# Substitutions in a minibinder against a prevent-host-death family protein

The target was a prevent-host-death family protein from Actinomycetes.

Target sequence: MTAIPAEANLSDLLNKPKATLARLASSRRILLHRRDAEDLVITTAERAAADSAMVRDTTRLFREMMRQDPMVMTLAVQVLPAVFPWVRHLPEDARKEFAAKWLDVLAAAGELDNGAAVETVVAAWQHTAEIYADPELFAILTRDHDGTDYGPVPPPVIPE

Starting binder sequence: MLIFAELNLQNQKKYGEIDPDATFEVVKKYLKKYKRENRNSFSPEDREEIRKDFKKMLLEQGKSEKEAERIGILMTKDFLVWVLEQQELASQ

Computed backbone of the complex, before any changes:
Amino acid sequence: MTAIPAEANLSDLLNKPKATLARLASSRRILLHRRDAEDLVITTAERAAADSAMVRDTTRLFREMMRQDPMVMTLAVQVLPAVFPWVRHLPEDARKEFAAKWLDVLAAAGELDNGAAVETVVAAWQHTAEIYADPELFAILTRDHDGTDYGPVPPPVIPE
Amino acid sequence: MLIFAELNLQNQKKYGEIDPDATFEVVKKYLKKYKRENRNSFSPEDREEIRKDFKKMLLEQGKSEKEAERIGILMTKDFLVWVLEQQELASQ
Repeated sequence: MTAIPAEANLSDLLNKPKATLARLASSRRILLHRRDAEDLVITTAERAAADSAMVRDTTRLFREMMRQDPMVMTLAVQVLPAVFPWVRHLPEDARKEFAAKWLDVLAAAGELDNGAAVETVVAAWQHTAEIYADPELFAILTRDHDGTDYGPVPPPVIPE
Repeated sequence: MLIFAELNLQNQKKYGEIDPDATFEVVKKYLKKYKRENRNSFSPEDREEIRKDFKKMLLEQGKSEKEAERIGILMTKDFLVWVLEQQELASQ
């Protein structure tokens, strides 16, 4: 990293808004610290839209390439461990399913400007890979069950 | 094929943003307990413990007491159904 990212406290923005925001001229984004909450990132709507458009356009290109030549998906799956090292723990059919789902949610995220679904898909497939990599977890989930019904658990009284 | 991802995605759709990492830690805890105790099923005591752990996780994420209680019950049922489904798929 060759540049120090712009950082500010919430109080800086509230007390000196013009001076604080002027830093966007020399930094693409400002990392905004809050006392007892997650850090925020401030950028312009145009920059945020440009980032979303880049994801959308890249995803559209890959989807069209895959539509025209099925070997594109095969190559993507082969190189997937360079992007997500944990996919090595998944069998090949699971890698293909992850790749397809990931590209679908990337396309939707670009169209809807919503990255949270992408993060959830990646996390959930990483957890799936962790199960495959853990012999105890894998054995529990792949052994024959004895037919025992887990049965309903009576709900507690839920207040209004 | 074993797919934990579907359980996480279902939780997001049904209950809003639920921390997938924290959910997986609860899931792992009870799967390992089941293995360690060499049992074929979750006991009523286990189900109650799972429910309490999901509720605690949800409270830590900022859900109200009422929401955490309701969602904790539902996530416990979803988890137990999912375990049975994975075991049935593996037996085919």

Every structure and effect described here was computed, and no binding was measured.

1. F24R replaced a phenylalanine in binder helix 2 that lay against the target's H127, E130 and I131. It was predicted to be highly unfavorable for binding, so the starting sequence remained the working design. The mutant could not be placed reliably on the target. Although arginine can pair with glutamate, its charged, flexible side chain probably made a poor substitute for a ring covering this helical surface.

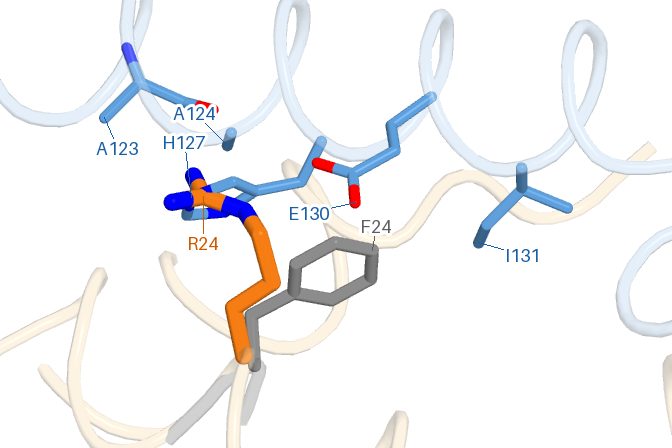
F24R is laid onto the earlier pose beside target A123, A124, H127, E130 and I131, with the old side chain gray, the new one orange and target residues blue. Each close-up shows one of several predicted models, with close polar atoms joined by dashes; the description keeps to bonds found in a majority of the models.

2. F4N/L31Y/Q86V altered binder helices 1, 2 and 4. F4 had touched target H127, T128 and I131, L31 had touched target L137, I140 and L141, and Q86 had also met L141. The combination was notable for severely impairing predicted binding and was dropped. No dependable bound arrangement emerged. Tyrosine may have crowded the hydrophobic patch around binder position 31, but no single substitution could be blamed.

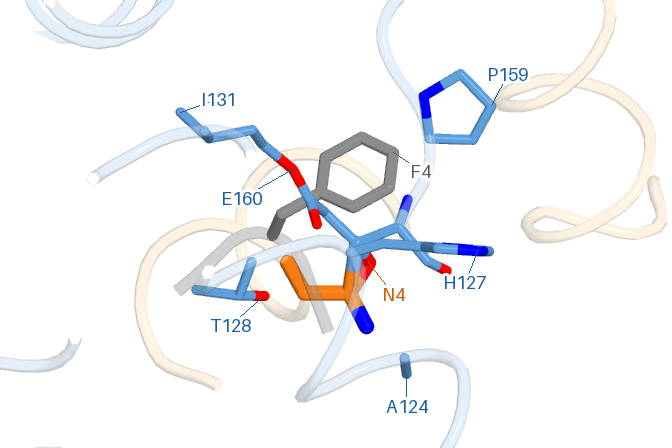
F4N is shown with target A124, H127, T128 and I131.

3. M1Q/L84Q/E88L changed the binder's first residue, which rested on target D93 and A94, and two helix 4 positions: L84, against target H145 and Y150, and E88, which grazed H145. Predicted engagement of the target persisted essentially unchanged, and the mutant was not kept. Q1 hydrogen-bonded to target E97 and the A94 backbone, while L88 took over the H145 packing that Q84 largely gave up. Gains and losses may have cancelled.

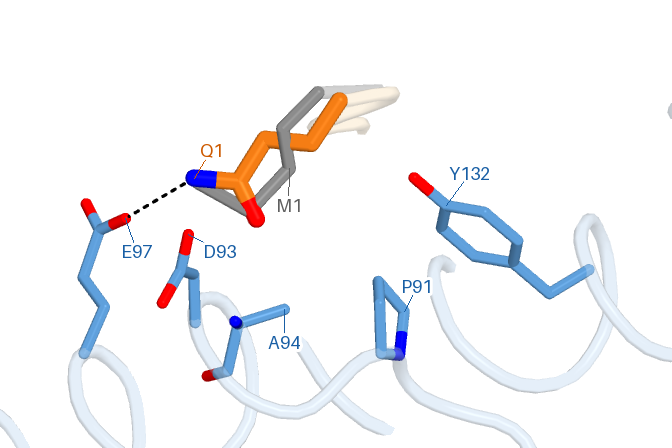
M1Q is shown with target D93, A94 and E97.

4. K77Y replaced a helix 4 lysine that only brushed target V153. In this mutant the modelled interaction was strengthened, and it became the working design. Y77 lay along target V153, P154, P155 and P156, and binder R47 gained a hydrogen bond to the P154 backbone. Aromatic rings pack well against prolines, which probably explained why tyrosine suited this loop better than lysine.

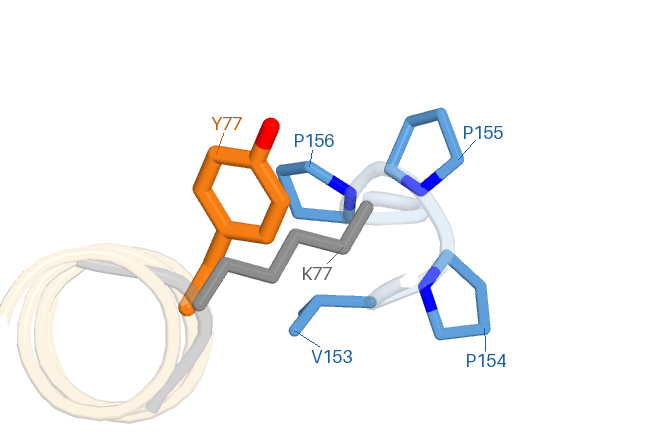
K77Y is shown with target V153, P154, P155 and P156.

5. L2A shortened a residue in the binder's N-terminal loop that by now made only glancing contact with target Y132. With L2A in place, the binder was predicted to match the working design, so leucine stayed. A2 settled against target W125, while binder K32 and N40 lost contact with target E136 and D149, respectively, perhaps offsetting any gain.

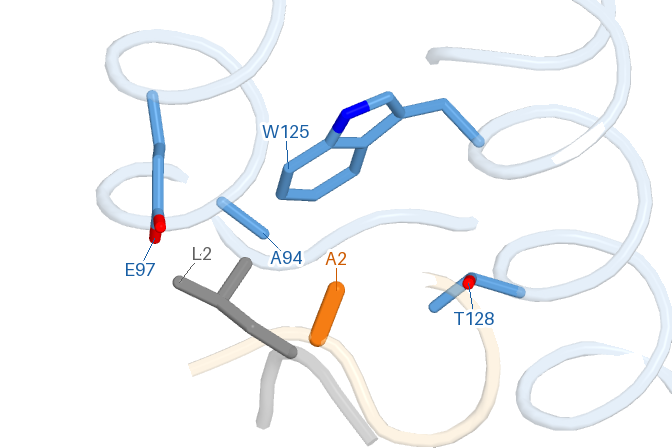
L2A is shown with target A94, E97, W125 and T128.

6. I3F/Y34L/L80S changed the N-terminal loop and helices 2 and 4. I3 had skimmed target T128, Y34 had no consistent partner, and L80 had rested on target V153. The complex was predicted to be tighter than with the working design, and all three substitutions were carried forward. L34 packed against target I140, S80 still reached V153, and F3 found no stable contact. The binder's R39 and S41 also gained contacts with target Y150 and D149, respectively. The aliphatic pairing of L34 with I140 was a plausible contributor, though it was never tested alone.

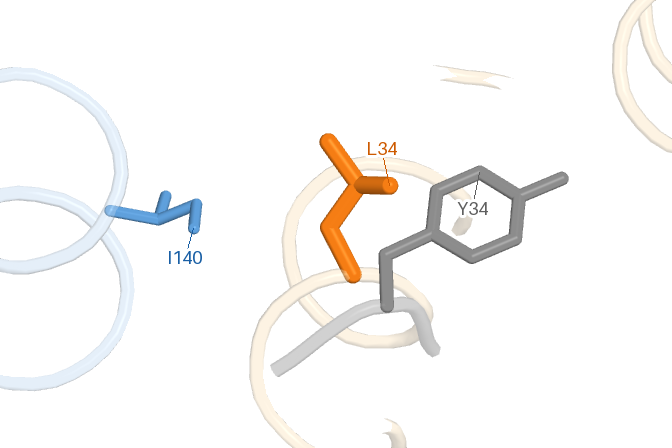
Y34L is shown with target I140.

7. S91K lengthened a residue near the end of helix 4 that lightly touched target D144. It was neutral for predicted binding and was not retained. K91 hydrogen-bonded to the backbone of target H145. Such bonds at an interface's edge compete with water, which may be why this one added little.

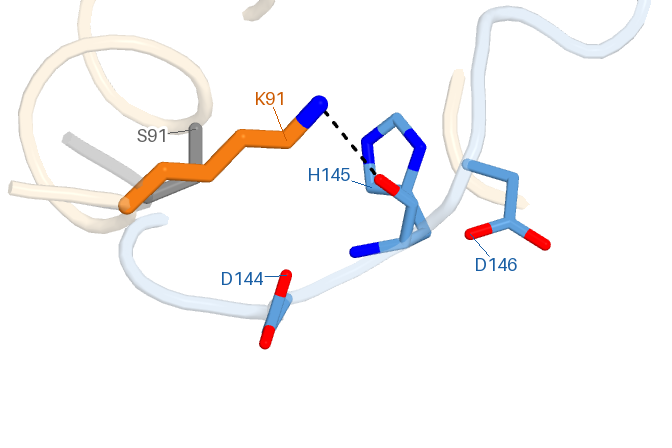
S91K is shown with target D144, H145 and D146.

8. F24H put a smaller, more polar ring where phenylalanine met target H127, E130 and I131. It merited attention because it impaired predicted binding, and F24 stayed. H24 kept all three neighbors and even hydrogen-bonded to E130, but the salt bridges from binder K28 to target E130 and from binder K32 to target D134 disappeared. Together with F24R, this suggested that nonpolar packing here was worth more than a polar partner for E130.

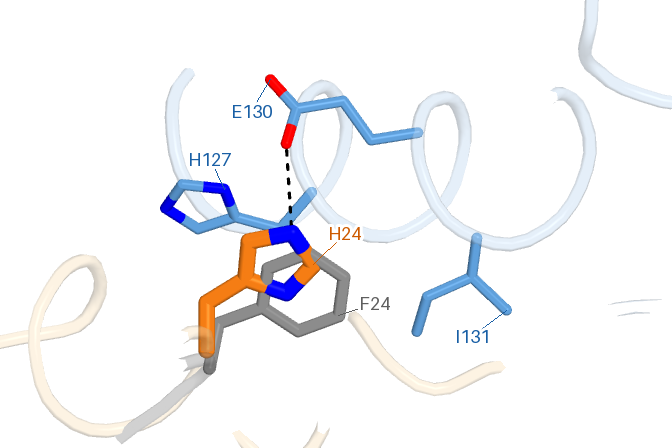
F24H is shown with target H127, E130 and I131.

9. F4N, this time alone, removed a helix 1 ring that now leaned on target I131. Computed engagement of the target held steady, and the working design was unchanged. N4 scarcely reached target T128, but binder F3 gained packing against target L141 and T142, possibly compensating. Because mutant 2 lacked F3, this result did not establish that F4N had been harmless there.

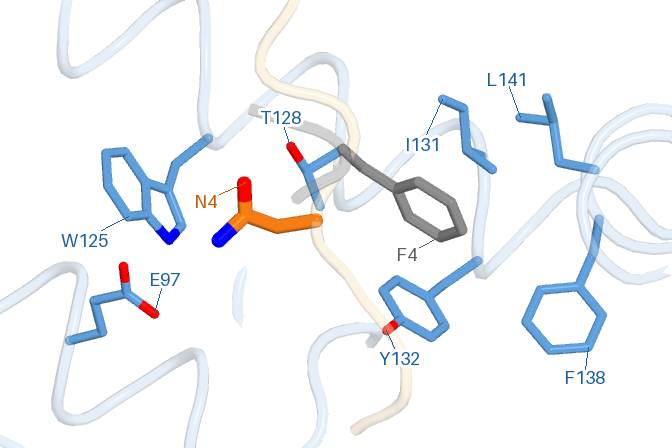
F4N is shown with target W125, T128, I131, Y132, F138 and L141.

10. M1H/D21L/F24I changed the N-terminus and helix 2. M1 had grazed target Y132 and T142, D21 had hydrogen-bonded to target H127, and F24 had covered H127, E130 and I131. In this mutant the predicted interaction was weakened, and it was set aside. H1 had no lasting contact, L21 traded the hydrogen bond for packing against target A123 and H127, and I24 no longer reached E130. Binder A5 also lost its hold on target A124, W125 and T128. Losing the ring or the hydrogen bond could have been responsible.

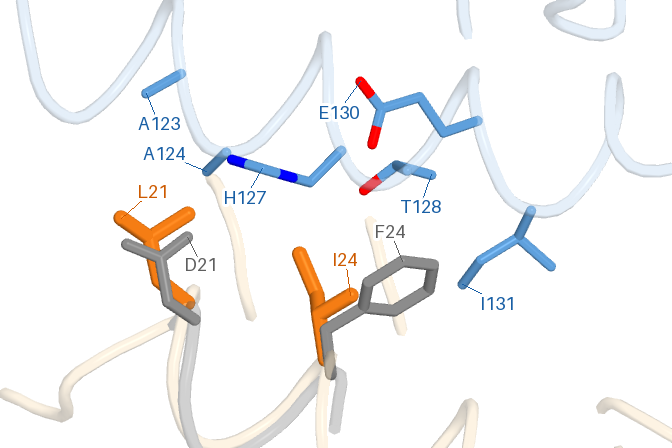
F24I and D21L are shown with target A123, H127, E130 and I131.

11. S43P altered a residue in the loop before binder helix 3 that sat against target Y150. With proline in place, the binder appeared in the prediction to equal the working design, which was retained. P43 kept the Y150 contact, suggesting that either small side chain could serve. Binder Q12 gained a hydrogen bond to target T120, while binder S41 lost one to target D149.

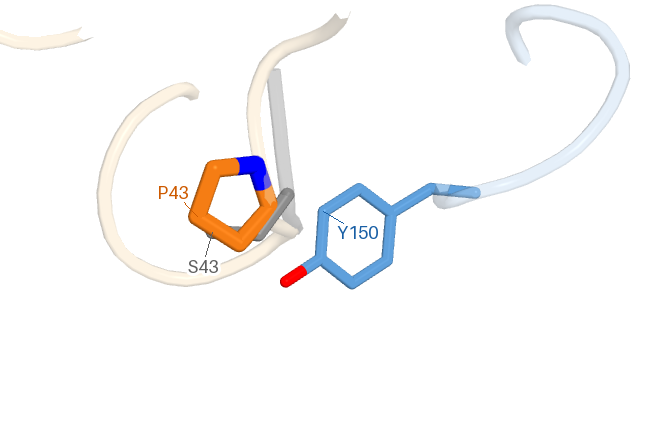
S43P is shown with target Y150.

12. F24Q/N38Y/R39I replaced the ring over target H127, E130 and I131, along with N38, which hydrogen-bonded to target R143, and the loop residue R39, which lay on target Y150. The complex was expected to be far looser than with the working design, and the mutant was discarded. The binder docked differently: Q24 had no regular partner, Y38 packed against target L141 and hydrogen-bonded to its backbone, and I39 just reached target V153. Another polar residue at position 24 was a likely cause, although the other substitutions may have contributed.

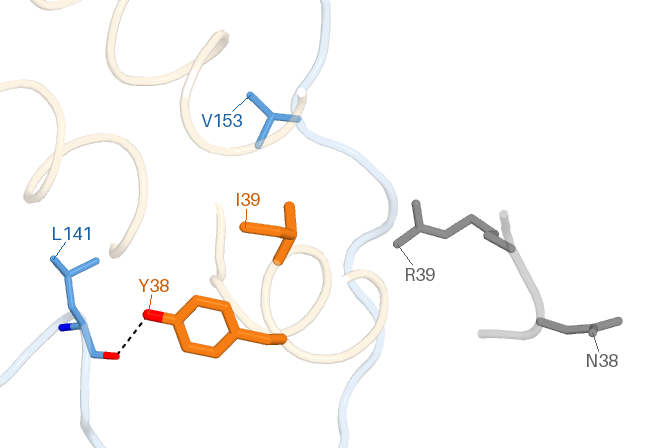
R39I and N38Y are shown with target L141 and V153, with the old binder laid onto the new pose.

13. L2A again shortened the loop leucine that brushed target Y132, now in a binder carrying I3F/Y34L/L80S. It was favorable for predicted binding and entered the working design. A2 packed against target W125 and made a backbone hydrogen bond to T128. Binder M1 gained a backbone hydrogen bond to target Y132, and binder F3 settled onto target T128 and I131. Binder F4 gave up I131, binder L9 left target V121, and binder K28 lost its salt bridge. The smaller alanine may have let the loop seat F3, a ring that mutant 5 lacked.

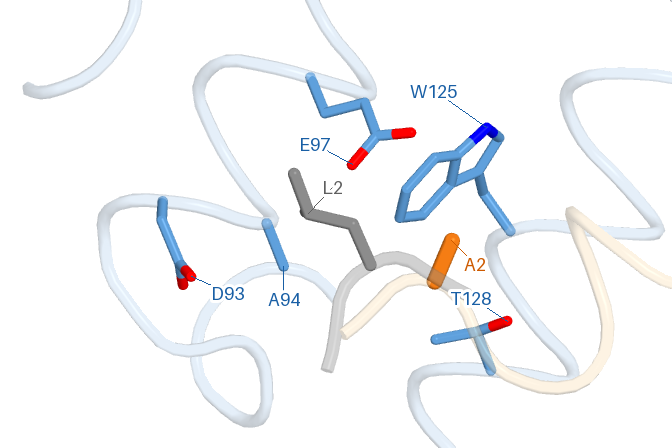
L2A is shown with target D93, A94, E97, W125 and T128.

14. Q86I replaced a helix 4 glutamine that rested on target L141. It was of interest for leaving predicted binding about where it was, and it was not adopted. I86 met the same leucine, but binder Q87 lost its backbone hydrogen bond with that residue, perhaps cancelling any benefit from the more hydrophobic contact.

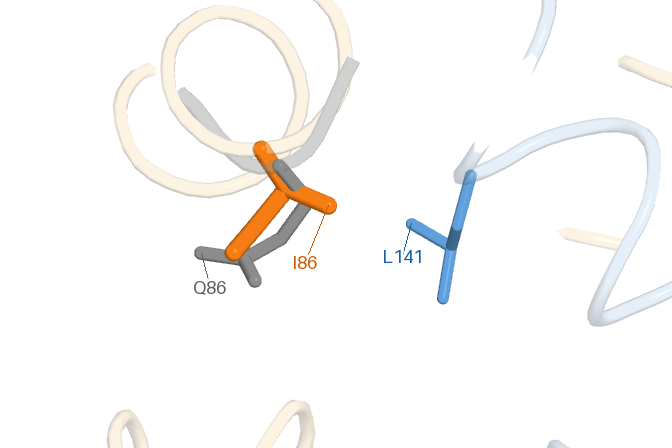
Q86I is shown with target L141.

15. Y77W enlarged the helix 4 ring lying along target V153 through P156. Modelled engagement of the target stayed much the same, and tyrosine was kept. W77 covered target P155 and P156 and hydrogen-bonded to the P154 backbone, while binder I73 lost contact with P156. The prolines seemed to accept either aromatic ring.

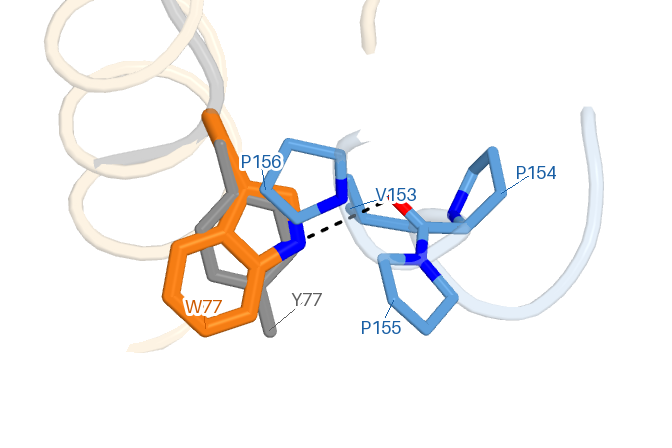
Y77W is shown with target V153, P154, P155 and P156.

16. R70N shortened a helix 4 residue that lay against target I158. The predicted interaction was preserved, and the working design stood. N70 still touched I158, and binder K66 gained a hydrogen bond to the backbone of target E160. The contact apparently needed neither arginine's length nor its charge.

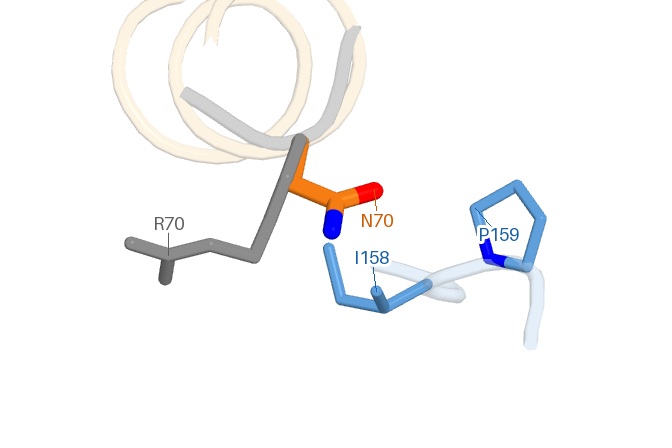
R70N is shown with target I158 and P159.

17. P44L replaced a helix 3 proline in marginal contact with target Y150. With leucine in place, the binder was predicted to perform like the working design, and proline stayed. L44 made no persistent target contact, which probably explained the lack of effect, although binder K28 regained its salt bridge with target E130.

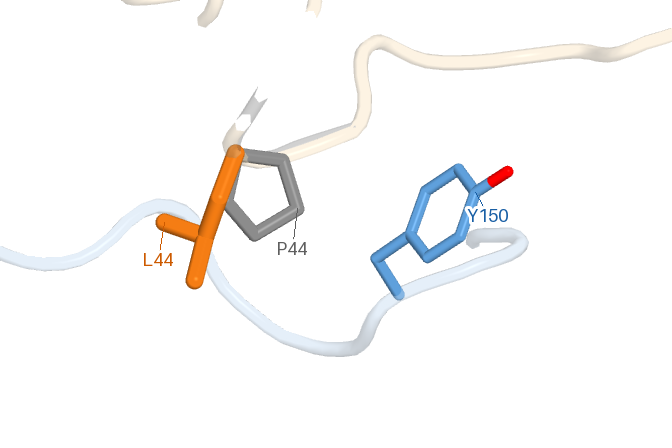
P44L is shown with target Y150.

The best design overall was mutant 13, which carried L2A/I3F/Y34L/K77Y/L80S and was predicted to bind far better than the starting binder, with a confidently modelled interface.

Final sequence: MAFFAELNLQNQKKYGEIDPDATFEVVKKYLKKLKRENRNSFSPEDREEIRKDFKKMLLEQGKSEKEAERIGILMTYDFSVWVLEQQELASQ

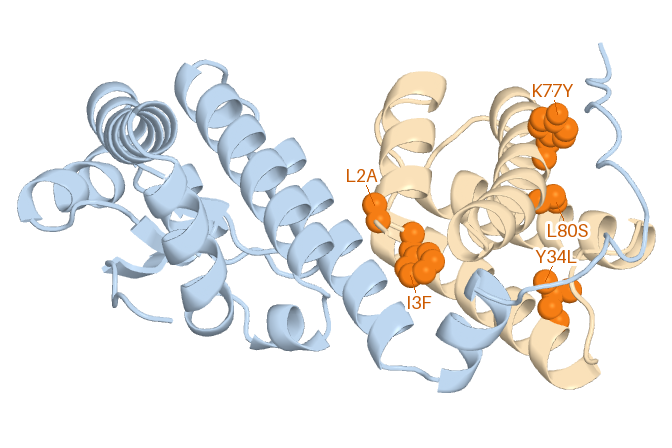
The whole final complex is shown with the target pale blue, the binder pale orange and the side chains that differ from the start as orange spheres.

The predictions favored a binder that covered the target's helical surface and its proline-rich loop with well-fitted, largely nonpolar side chains. The clearest preferences were phenylalanine at binder position 24, against target H127, E130 and I131, and tyrosine or tryptophan at position 77, along the prolines. At the N-terminus, a small residue at position 2 helped only in the background containing F3, whose ring finally lay among target T128, I131, Y132, F138, L141 and T142. Binder leucines 31 and 34 covered the patch formed by target L137, I140 and L141, and binder D21 hydrogen-bonded to target H127, though none of these three positions was varied alone.

The substitutions tried at binder positions 43, 44, 70, 86 and 91 made little predicted difference, even when they added a hydrogen bond. The main thing to avoid was replacing F24: every mutant that did so was predicted to bind less well, most severely those carrying arginine or glutamine there.